Interviewer: The target is DNA recombination-mediator protein A from Streptomyces. What kind of site does the binder face?

Designer: A patch where strands, helices and loops meet, mixing nonpolar side chains with polar groups and accessible backbone. The structures and the effect of every substitution are computed, not measured.

Interviewer: The target sequence is: MRTVAITGTRRTGHKTPAEYADLFEQYLGPFAPAAHFYIGGAAGIDSLALLWLADRTAAAITIVAPGTMGRQPAEAQEAVARSRGRIKEVVELGAAELQAPAYHARNRWMVDRTSMTIGFPHATEPSTGTWQTIDYTAEQGKPRLIVPV

The starting design, an 87-residue minibinder, is: MSESDEGRIVTVTNLRTGETFRAQFLEDFPMLFVDRPEYAVGDRLRFELDGEVREYRVTSVVNDLEQTPPEADGAYYAYPVRRLRRR

Co-folded model of the target and the binder:
């Protein structure tokens, strides 16, 4: 099964929407035929990739929130709402506390269910959660593709 | 037991160059992943998987060096491939 985890920075204001769309066409497009993408339901890359995949591909999409989607930023909630008809499933892991351990557990949950990860860390600023997901992918013996933004 | 064949480490011979390199193979795509730009489009690649010798042709590359930021650490090169039939 073609299963792909997406991870990336929440800080995306330094590029235009057109620049992100070009990156997704280049780095998500080749993987999209008959694929199932897992996306974290956060702001930034998660939301931008969701919108792009929903609009431009026929790939299956699963959203994975560490708690519930209602506890995510408005940007993320709006992206999910706009894409509802294209989302196969929203998985809400139900964490009581939305701290680093809950987000790390969500990231591991996604990697455990996918064959590879495509990561979009911030090129010049820390992206600790993004790199945690990428590093965990490698620890599980799975390929990763790293696209700094 | 593994319920998916997530990634297999294979020793790939490039028939153009005669050189061998270790790569990760995802059969469900199929694609080969390496940490350096080892292949060109059109290359014929040979490796053993589950006791069977297989050949593939490289059809494209995702991480073209001209598109990848030069500071990217740990970048992989993803090579879509197509399985070749024996003559």
């Amino acid at each position: 099964m073609r299963t792909v985890a997406i991870t990336g920075t929440r800080r995306t204001g330094h590029k235009t929407p057109a620049e992100y769309a070009d990156l997704f066409e280049q780095y998500l497009g080749p993987f999209a035929p008959a694929a199932h993408f897992y996306i974290g339901g956060a702001a930034g890359i998660d939301s931008l990739a969701l919108l792009w995949l929903a609009d431009r591909t026929a790939a299956a999409i699963t959203i994975v929130a560490p708690g519930t989607m209602g506890r995510q930023p408005a940007e993320a909630q709006e992206a999910v709402a706009r894409s509802r008809g294209r989302i196969k499933e929203v998985v809400e892991l139900g964490a009581a506390e939305l701290q680093a351990p809950a987000y790390h557990a969500r990231n591991r949950w996604m990697v455990d269910r996918t064959s590879m990860t495509i990561g979009f860390p911030h090129a010049t600023e820390p992206s600790t959660g993004t790199w945690q997901t990428i590093d965990y992918t490698a620890e599980q013996g799975k390929p990763r593709l790293i696209v700094p933004v | 037991m593994s319920e998916s064949d997530e990634g297999r480490i294979v020793t790939v011979t490039n028939l153009r160059t005669g050189e061998t390199f270790r790569a990760q193979f995802l059969e469900d795509f199929p694609m080969l992943f390496v940490d350096r730009p080892e292949y060109a489009v059109g290359d014929r690649l040979r490796f053993e998987l589950d006791g069977e010798v297989r050949e593939y042709r490289v059809t494209s590359v995702v991480n073209d060096l001209e598109q990848t930021p030069p500071e990217a650490d740990g970048a992989y090169y993803a090579y879509p491939v197509r399985r070749l039939r024996r003559r």

With that as the current lead, how does L26I with F33Y fare?

Designer: It is far less likely to bind, by the model. Both binder residues sit on strands and share the target's M116 and P143, with L26 also against target S115 and F33 against target F31. Isoleucine branches closer to the backbone and tyrosine adds a hydroxyl, so either might disturb this largely nonpolar fit. The variant cannot be placed reliably, leaving its contacts unknown.

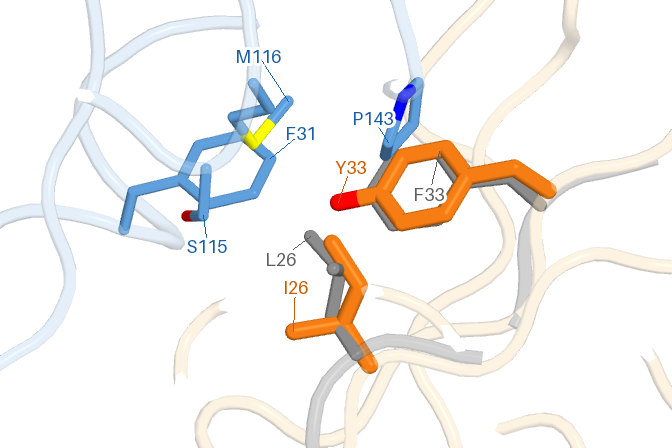
Binder substitutions L26I and F33Y, with old side chains gray, new ones orange, and target F31, S115, M116 and P143 blue. These views use one predicted model apiece and draw its polar contacts as dashes; some don't hold up in repeat predictions, and the text doesn't count them.

Interviewer: What about E6L with F33M?

Designer: That pair underperforms badly in silico, with no dependable docking. Binder E6, in a loop, lies against target S115 and K142, and leucine removes its charge beside that lysine. Methionine keeps binder position 33 nonpolar but may fit less well than a flat ring.

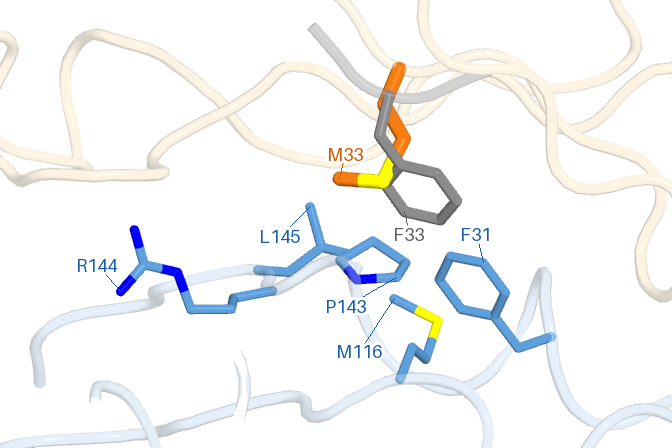
Binder F33M beside target F31, M116 and P143.

Interviewer: And E6R with F29H?

Designer: It is computed to be strongly unfavorable. Binder loop residue F29 nestles against target R2, F31 and M116, while its backbone hydrogen-bonds to that arginine. No trustworthy arrangement emerges, but the smaller, more polar histidine may fill that space poorly, and the new arginine could repel target K142.

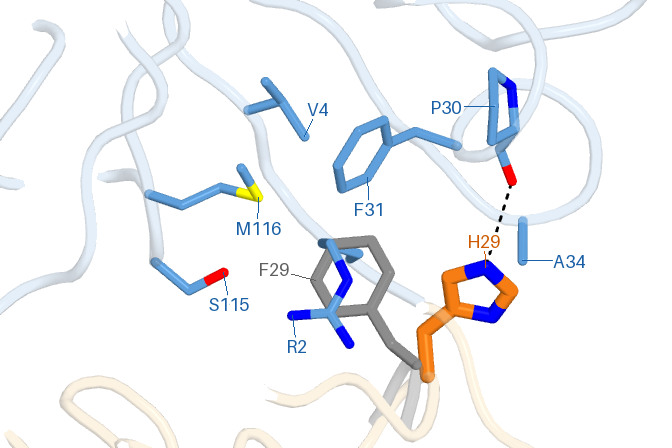
Binder F29H among target R2, V4, F31 and M116.

Interviewer: How does E6Y with A78T compare?

Designer: By the model, binding becomes much less likely. Tyrosine puts a bulky ring where glutamate meets target S115 and K142, and threonine enlarges a binder strand residue that only grazes target F31. Crowding is possible, though the placement is too uncertain to tell.

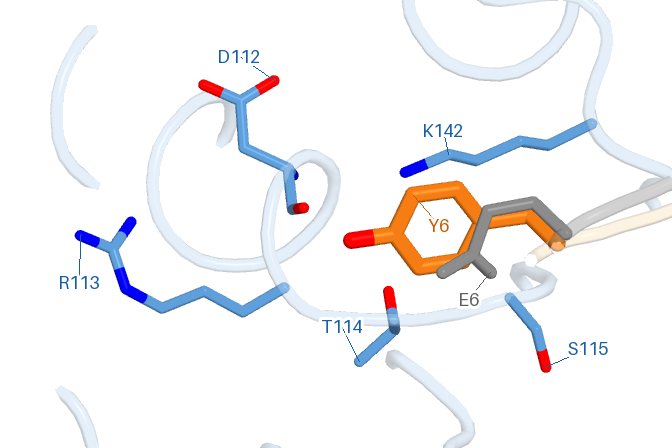
Binder E6Y, overlaid on the current lead's pose, near target S115 and K142.

Interviewer: What does E6I with F29D do?

Designer: It underperforms by a wide margin in silico, and its position on the target is unresolved. Aspartate replaces the ring lying against target F31 and M116 with a short, charged group that is costly to bury. That is a plausible cause, although binder E6 changes too.

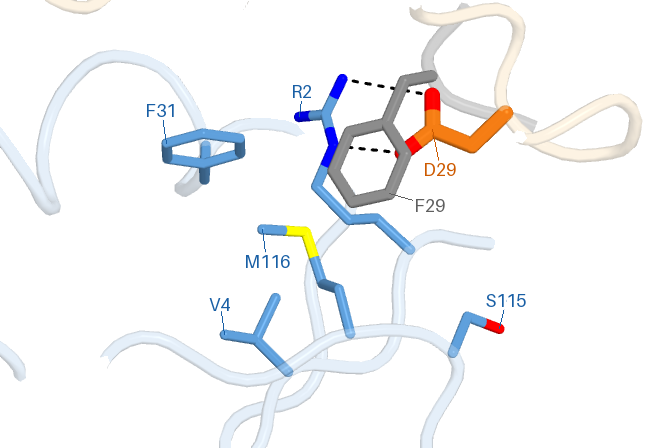
Binder F29D facing target R2, V4, F31 and M116.

Interviewer: Suppose F29D comes with Y39L.

Designer: The combination is computed to be highly unfavorable, again without a reliable complex. Binder loop residue Y39 has no consistent contact with the target, so suspicion falls on the lost F29 ring, though leucine could affect the binder's own fold.

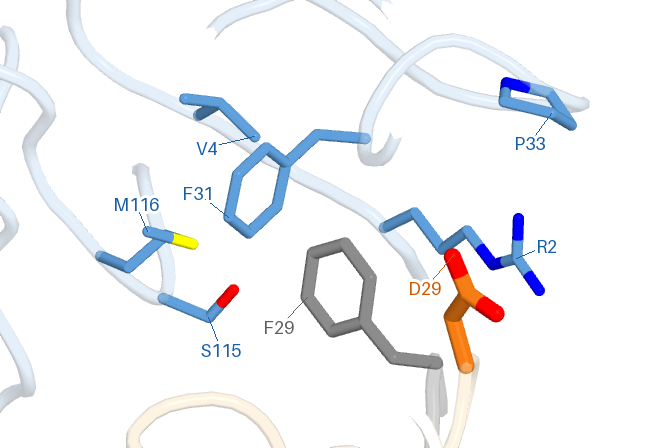
Binder F29D, superimposed on the current lead's pose, with target R2, F31 and M116.

Interviewer: What happens with E6W, L26Y and F29Q together?

Designer: The model makes this variant far less likely to bind and leaves its contacts unsettled. Two larger rings replace binder residues that both touch target S115, while a polar amide replaces the ring against target F31. It may overfill one area and underfill the other.

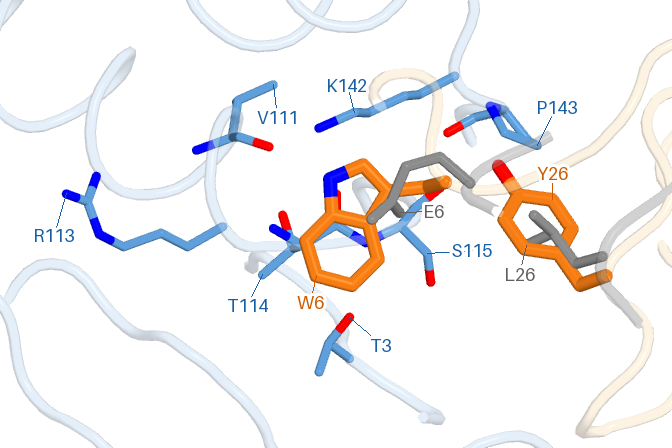
Binder E6W and L26Y, laid onto the current lead's pose, near target S115, K142 and P143.

Interviewer: And D28L with F29H?

Designer: In silico, it underperforms severely. In the current lead, binder D28 hydrogen-bonds to the backbone of target M1 and uses its own backbone to bond to target R2. Changing it along with the neighboring ring could loosen the whole loop, but there is no firm geometry to confirm that.

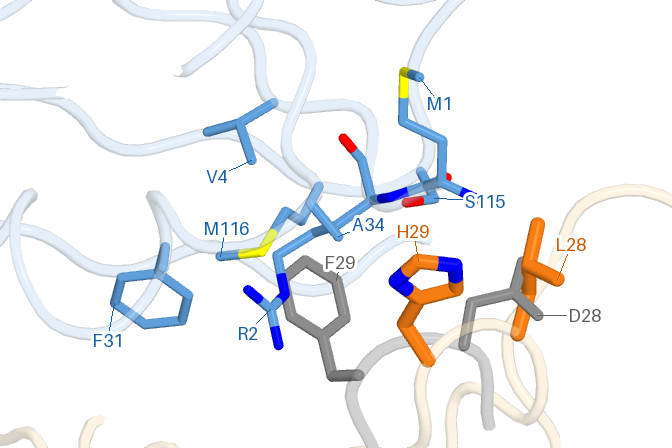
Binder D28L and F29H beside target M1, R2, F31 and M116.

Interviewer: How about D28P, N63P and Q67E?

Designer: That set is computed to be very unfavorable, with no clear docking. All three are binder loop residues: D28 bonds to target M1 and R2, N63 rests on target L145, and Q67 skims target Q26 and Y27. Proline restricts the backbone and lacks an amide hydrogen, so these loops may lose their shape.

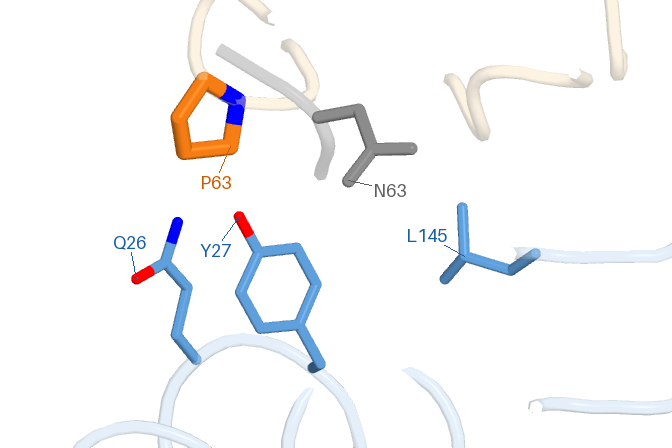
Binder N63P, overlaid on the current lead's pose, with target Q26, Y27 and L145.

Interviewer: What comes of D28G with F29D?

Designer: Binding is much less likely, by the model, and the new contacts are undetermined. Glycine removes a hydrogen-bonding side chain and adds flexibility. The binder loop keeps a negative charge one position along, but presumably where the target prefers a nonpolar ring.

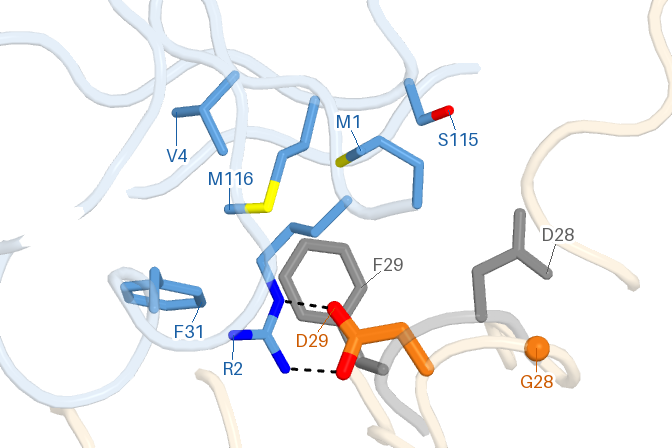
Binder D28G and F29D near target M1, R2, F31 and M116.

Interviewer: And F29D paired with V62L?

Designer: It underperforms heavily in silico and has no credible placement. Binder loop residue V62 touches target Y27, P30 and F31. Leucine offers more nonpolar surface there, but any benefit appears too small to offset aspartate, and it could itself be a poor fit.

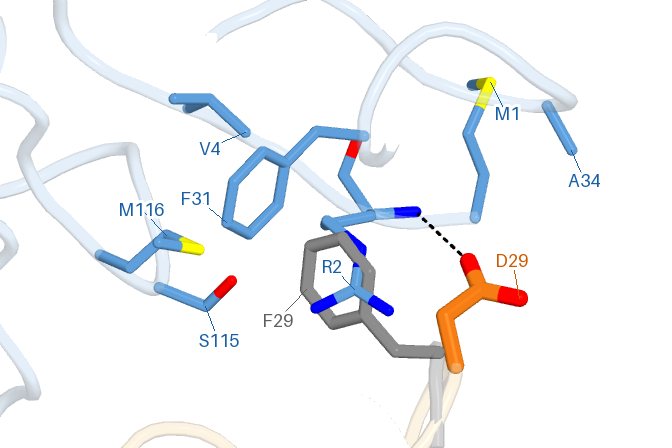
Binder F29D with target R2, V4, F31 and M116.

Interviewer: Where does L26Y with G74A land?

Designer: It is computed to be strongly unfavorable, so the starting design remains the current lead. Tyrosine may be too large for leucine's place against target S115, M116 and P143. Alanine restricts a binder loop that just brushes target R144. With the complex uncertain, neither can be singled out.

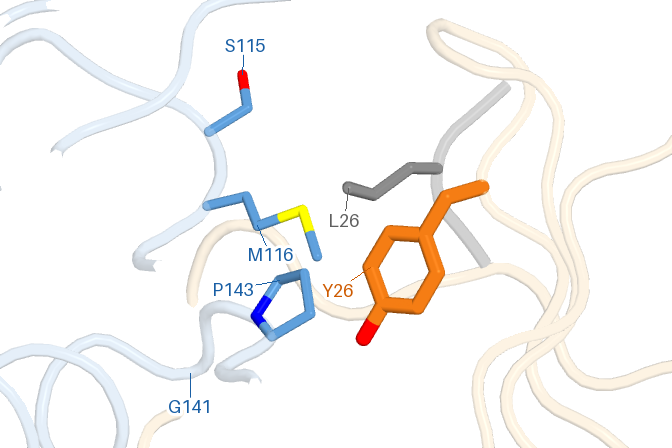
Binder L26Y beside target S115, M116, G141 and P143.

Interviewer: What about E6N, F29W and G74Q?

Designer: This variant outperforms the current lead in silico, and all three substitutions carry forward. Binder W29 keeps the backbone bond to target R2 and the packing against R2, F31 and M116, and also reaches target V4. Binder N6 touches target S115 and K142 more lightly than glutamate, and Q74 still only brushes target R144. Elsewhere, binder P69 gains target W131 and binder A78 gains target F31. A large aromatic seems compatible with this patch, but the gain belongs to the set.

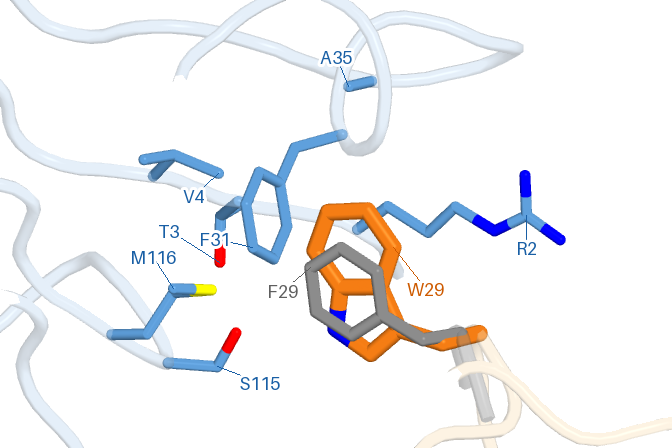
Binder F29W among target R2, V4, F31 and M116.

Interviewer: From there, how do D28E, V62F and D64S fare?

Designer: They make binding less likely, by the model, and are not kept. Binder E28 trades the hydrogen bond to target M1 for one to target S115. Binder F62 retains target P30 and F31 but loses Y27, while binder S64 settles against target I146 instead of grazing Y27. Binder F33 also loses target L145, and A78 loses target F31. The larger ring may shift the binder, costing more than the new contacts supply.

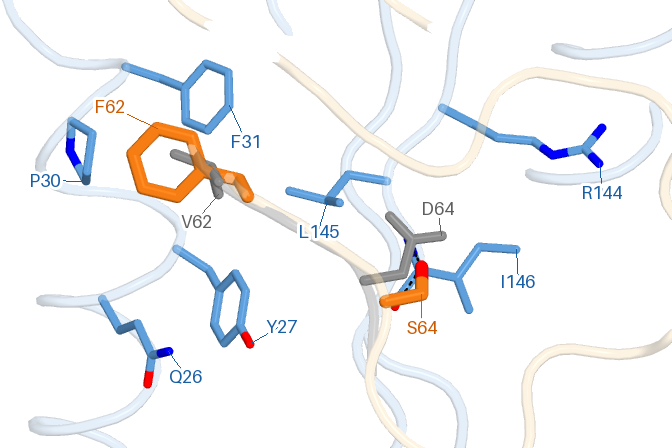
Binder V62F and D64S with target Y27, P30, F31 and I146.

Interviewer: And W29D, M31V and N63D?

Designer: The trio is computed to be highly unfavorable, with no reliable arrangement. Aspartate removes the binder ring spanning target R2, V4, F31 and M116. Valine shortens a binder strand residue that also meets target F31, and binder D63 adds charge near target Y27. Lost nonpolar coverage is a likely explanation.

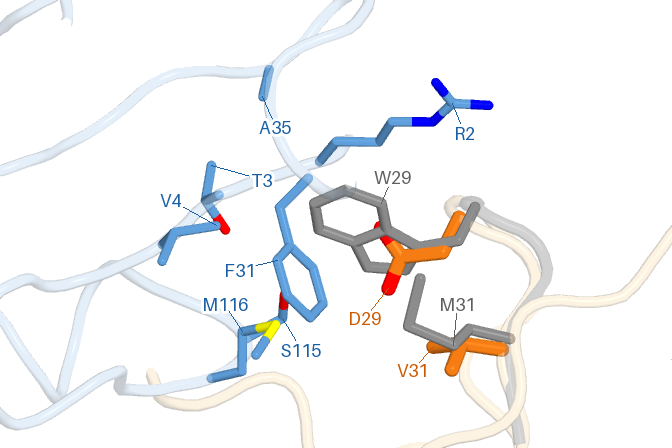
Binder W29D and M31V, superimposed on the current lead's pose, near target R2, V4, F31 and M116.

Interviewer: What is the effect of E3W with L65I?

Designer: It underperforms in silico, so the current lead stands. Binder position 3 makes no lasting contact with either side chain, and I65 loses leucine's light touch on target Y27 and I146. Binder A78 gains target L145, but F33 loses it, and binder P69 leaves target W131. Isoleucine's branching may reshape the loop, though the contacts give no clear cause.

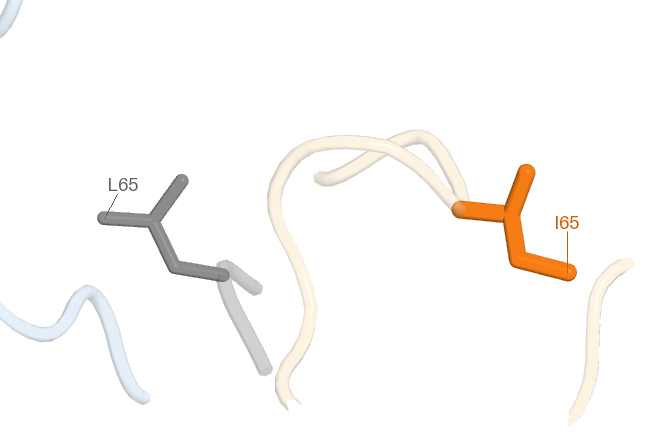
Binder L65I, with the old binder laid onto the new pose and no target residue close enough to draw.

Interviewer: How does D64G with Y76N do?

Designer: By the model it is more likely to bind, and it becomes the current lead. Binder Y76 rests on target P143, whereas N76 lies against target I146 and hydrogen-bonds to its backbone. Binder G64 keeps a faint contact with target Y27 and now skims L145 through P148. Binder L65 gains packing on target I146, while F33 loses target L145. Glycine may let its loop approach the target strand, whose backbone suits asparagine's amide.

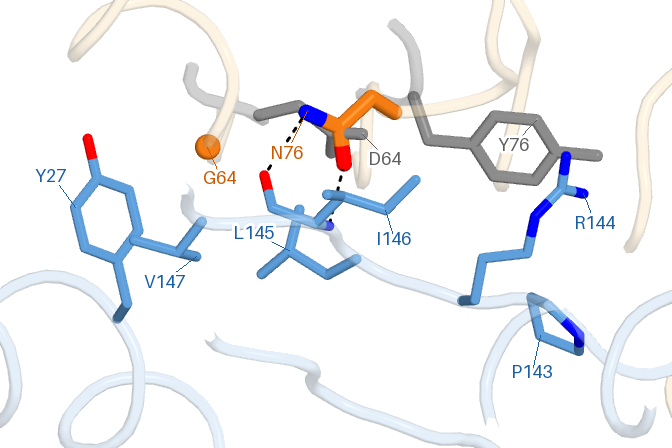
Binder D64G and Y76N beside target Y27, P143, L145 and I146.

Interviewer: And G7P with W29F?

Designer: The pair is computed to be favorable, and both are kept. Binder G7 only grazes target G141, but P7 sits against target K142 and P143 and may stiffen its loop. Binder F29 retains tryptophan's contacts and adds target S115, which also gains a backbone bond from binder D5 and packing from binder L26. Some contacts go: binder N6 with target K142, binder L65 with target I146, and the bond from binder D28's backbone to target R2. Since the swap at position 29 accompanies a gain in each direction, neither ring is shown to be superior.

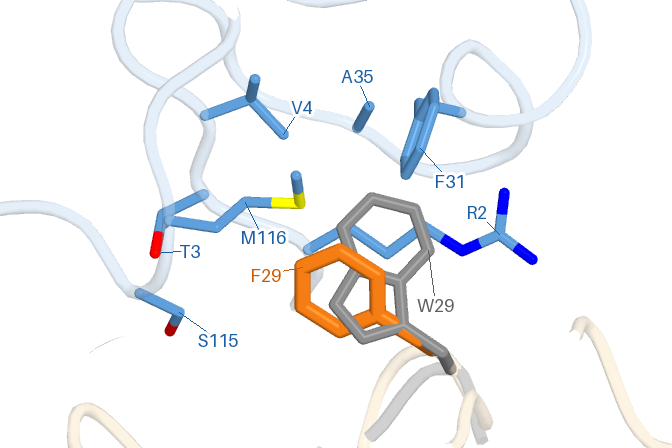
Binder W29F among target R2, V4, F31, S115 and M116.

Interviewer: Which design comes out best overall?

Designer: That one, which far outperforms the start in silico and has a confidently predicted interface. It carries E6N, G7P, D64G, G74Q and Y76N.

Its sequence is: MSESDNPRIVTVTNLRTGETFRAQFLEDFPMLFVDRPEYAVGDRLRFELDGEVREYRVTSVVNGLEQTPPEADQANYAYPVRRLRRR

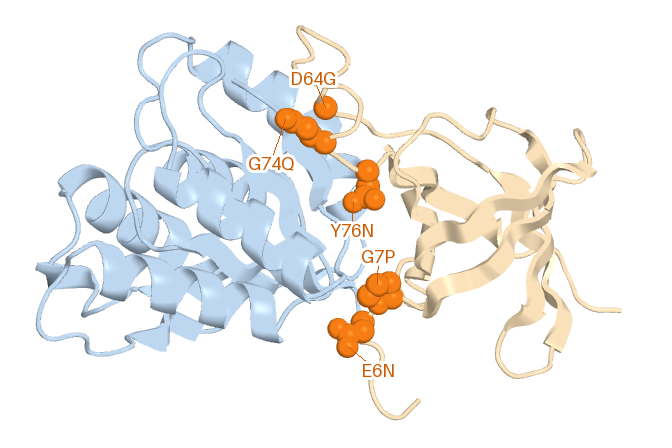
The whole final complex, with the target pale blue, the binder pale orange, and side chains that differ from the start as orange spheres.

Interviewer: What does this target want from a binder?

Designer: The predictions favor a nonpolar center: phenylalanine or tryptophan at binder position 29 against target V4, F31 and M116, supported by binder L26, M31, F33 and a compact V62. Around it they favor hydrogen bonds involving backbone. In the final complex, binder D5 bonds to target S115, Q24 to target G141, D28 to target M1, and both Q74 and N76 to target R144. Proline at binder position 7, glycine at 64 and asparagine at 76 each belong to favorable combinations.

The predictions disfavor variants with aspartate, histidine or glutamine at binder position 29, isoleucine or tyrosine at 26, tyrosine or methionine at 33, larger residues at 62, or prolines at 28 and 63. Every substitution comes with others, so these preferences for individual positions remain inferences.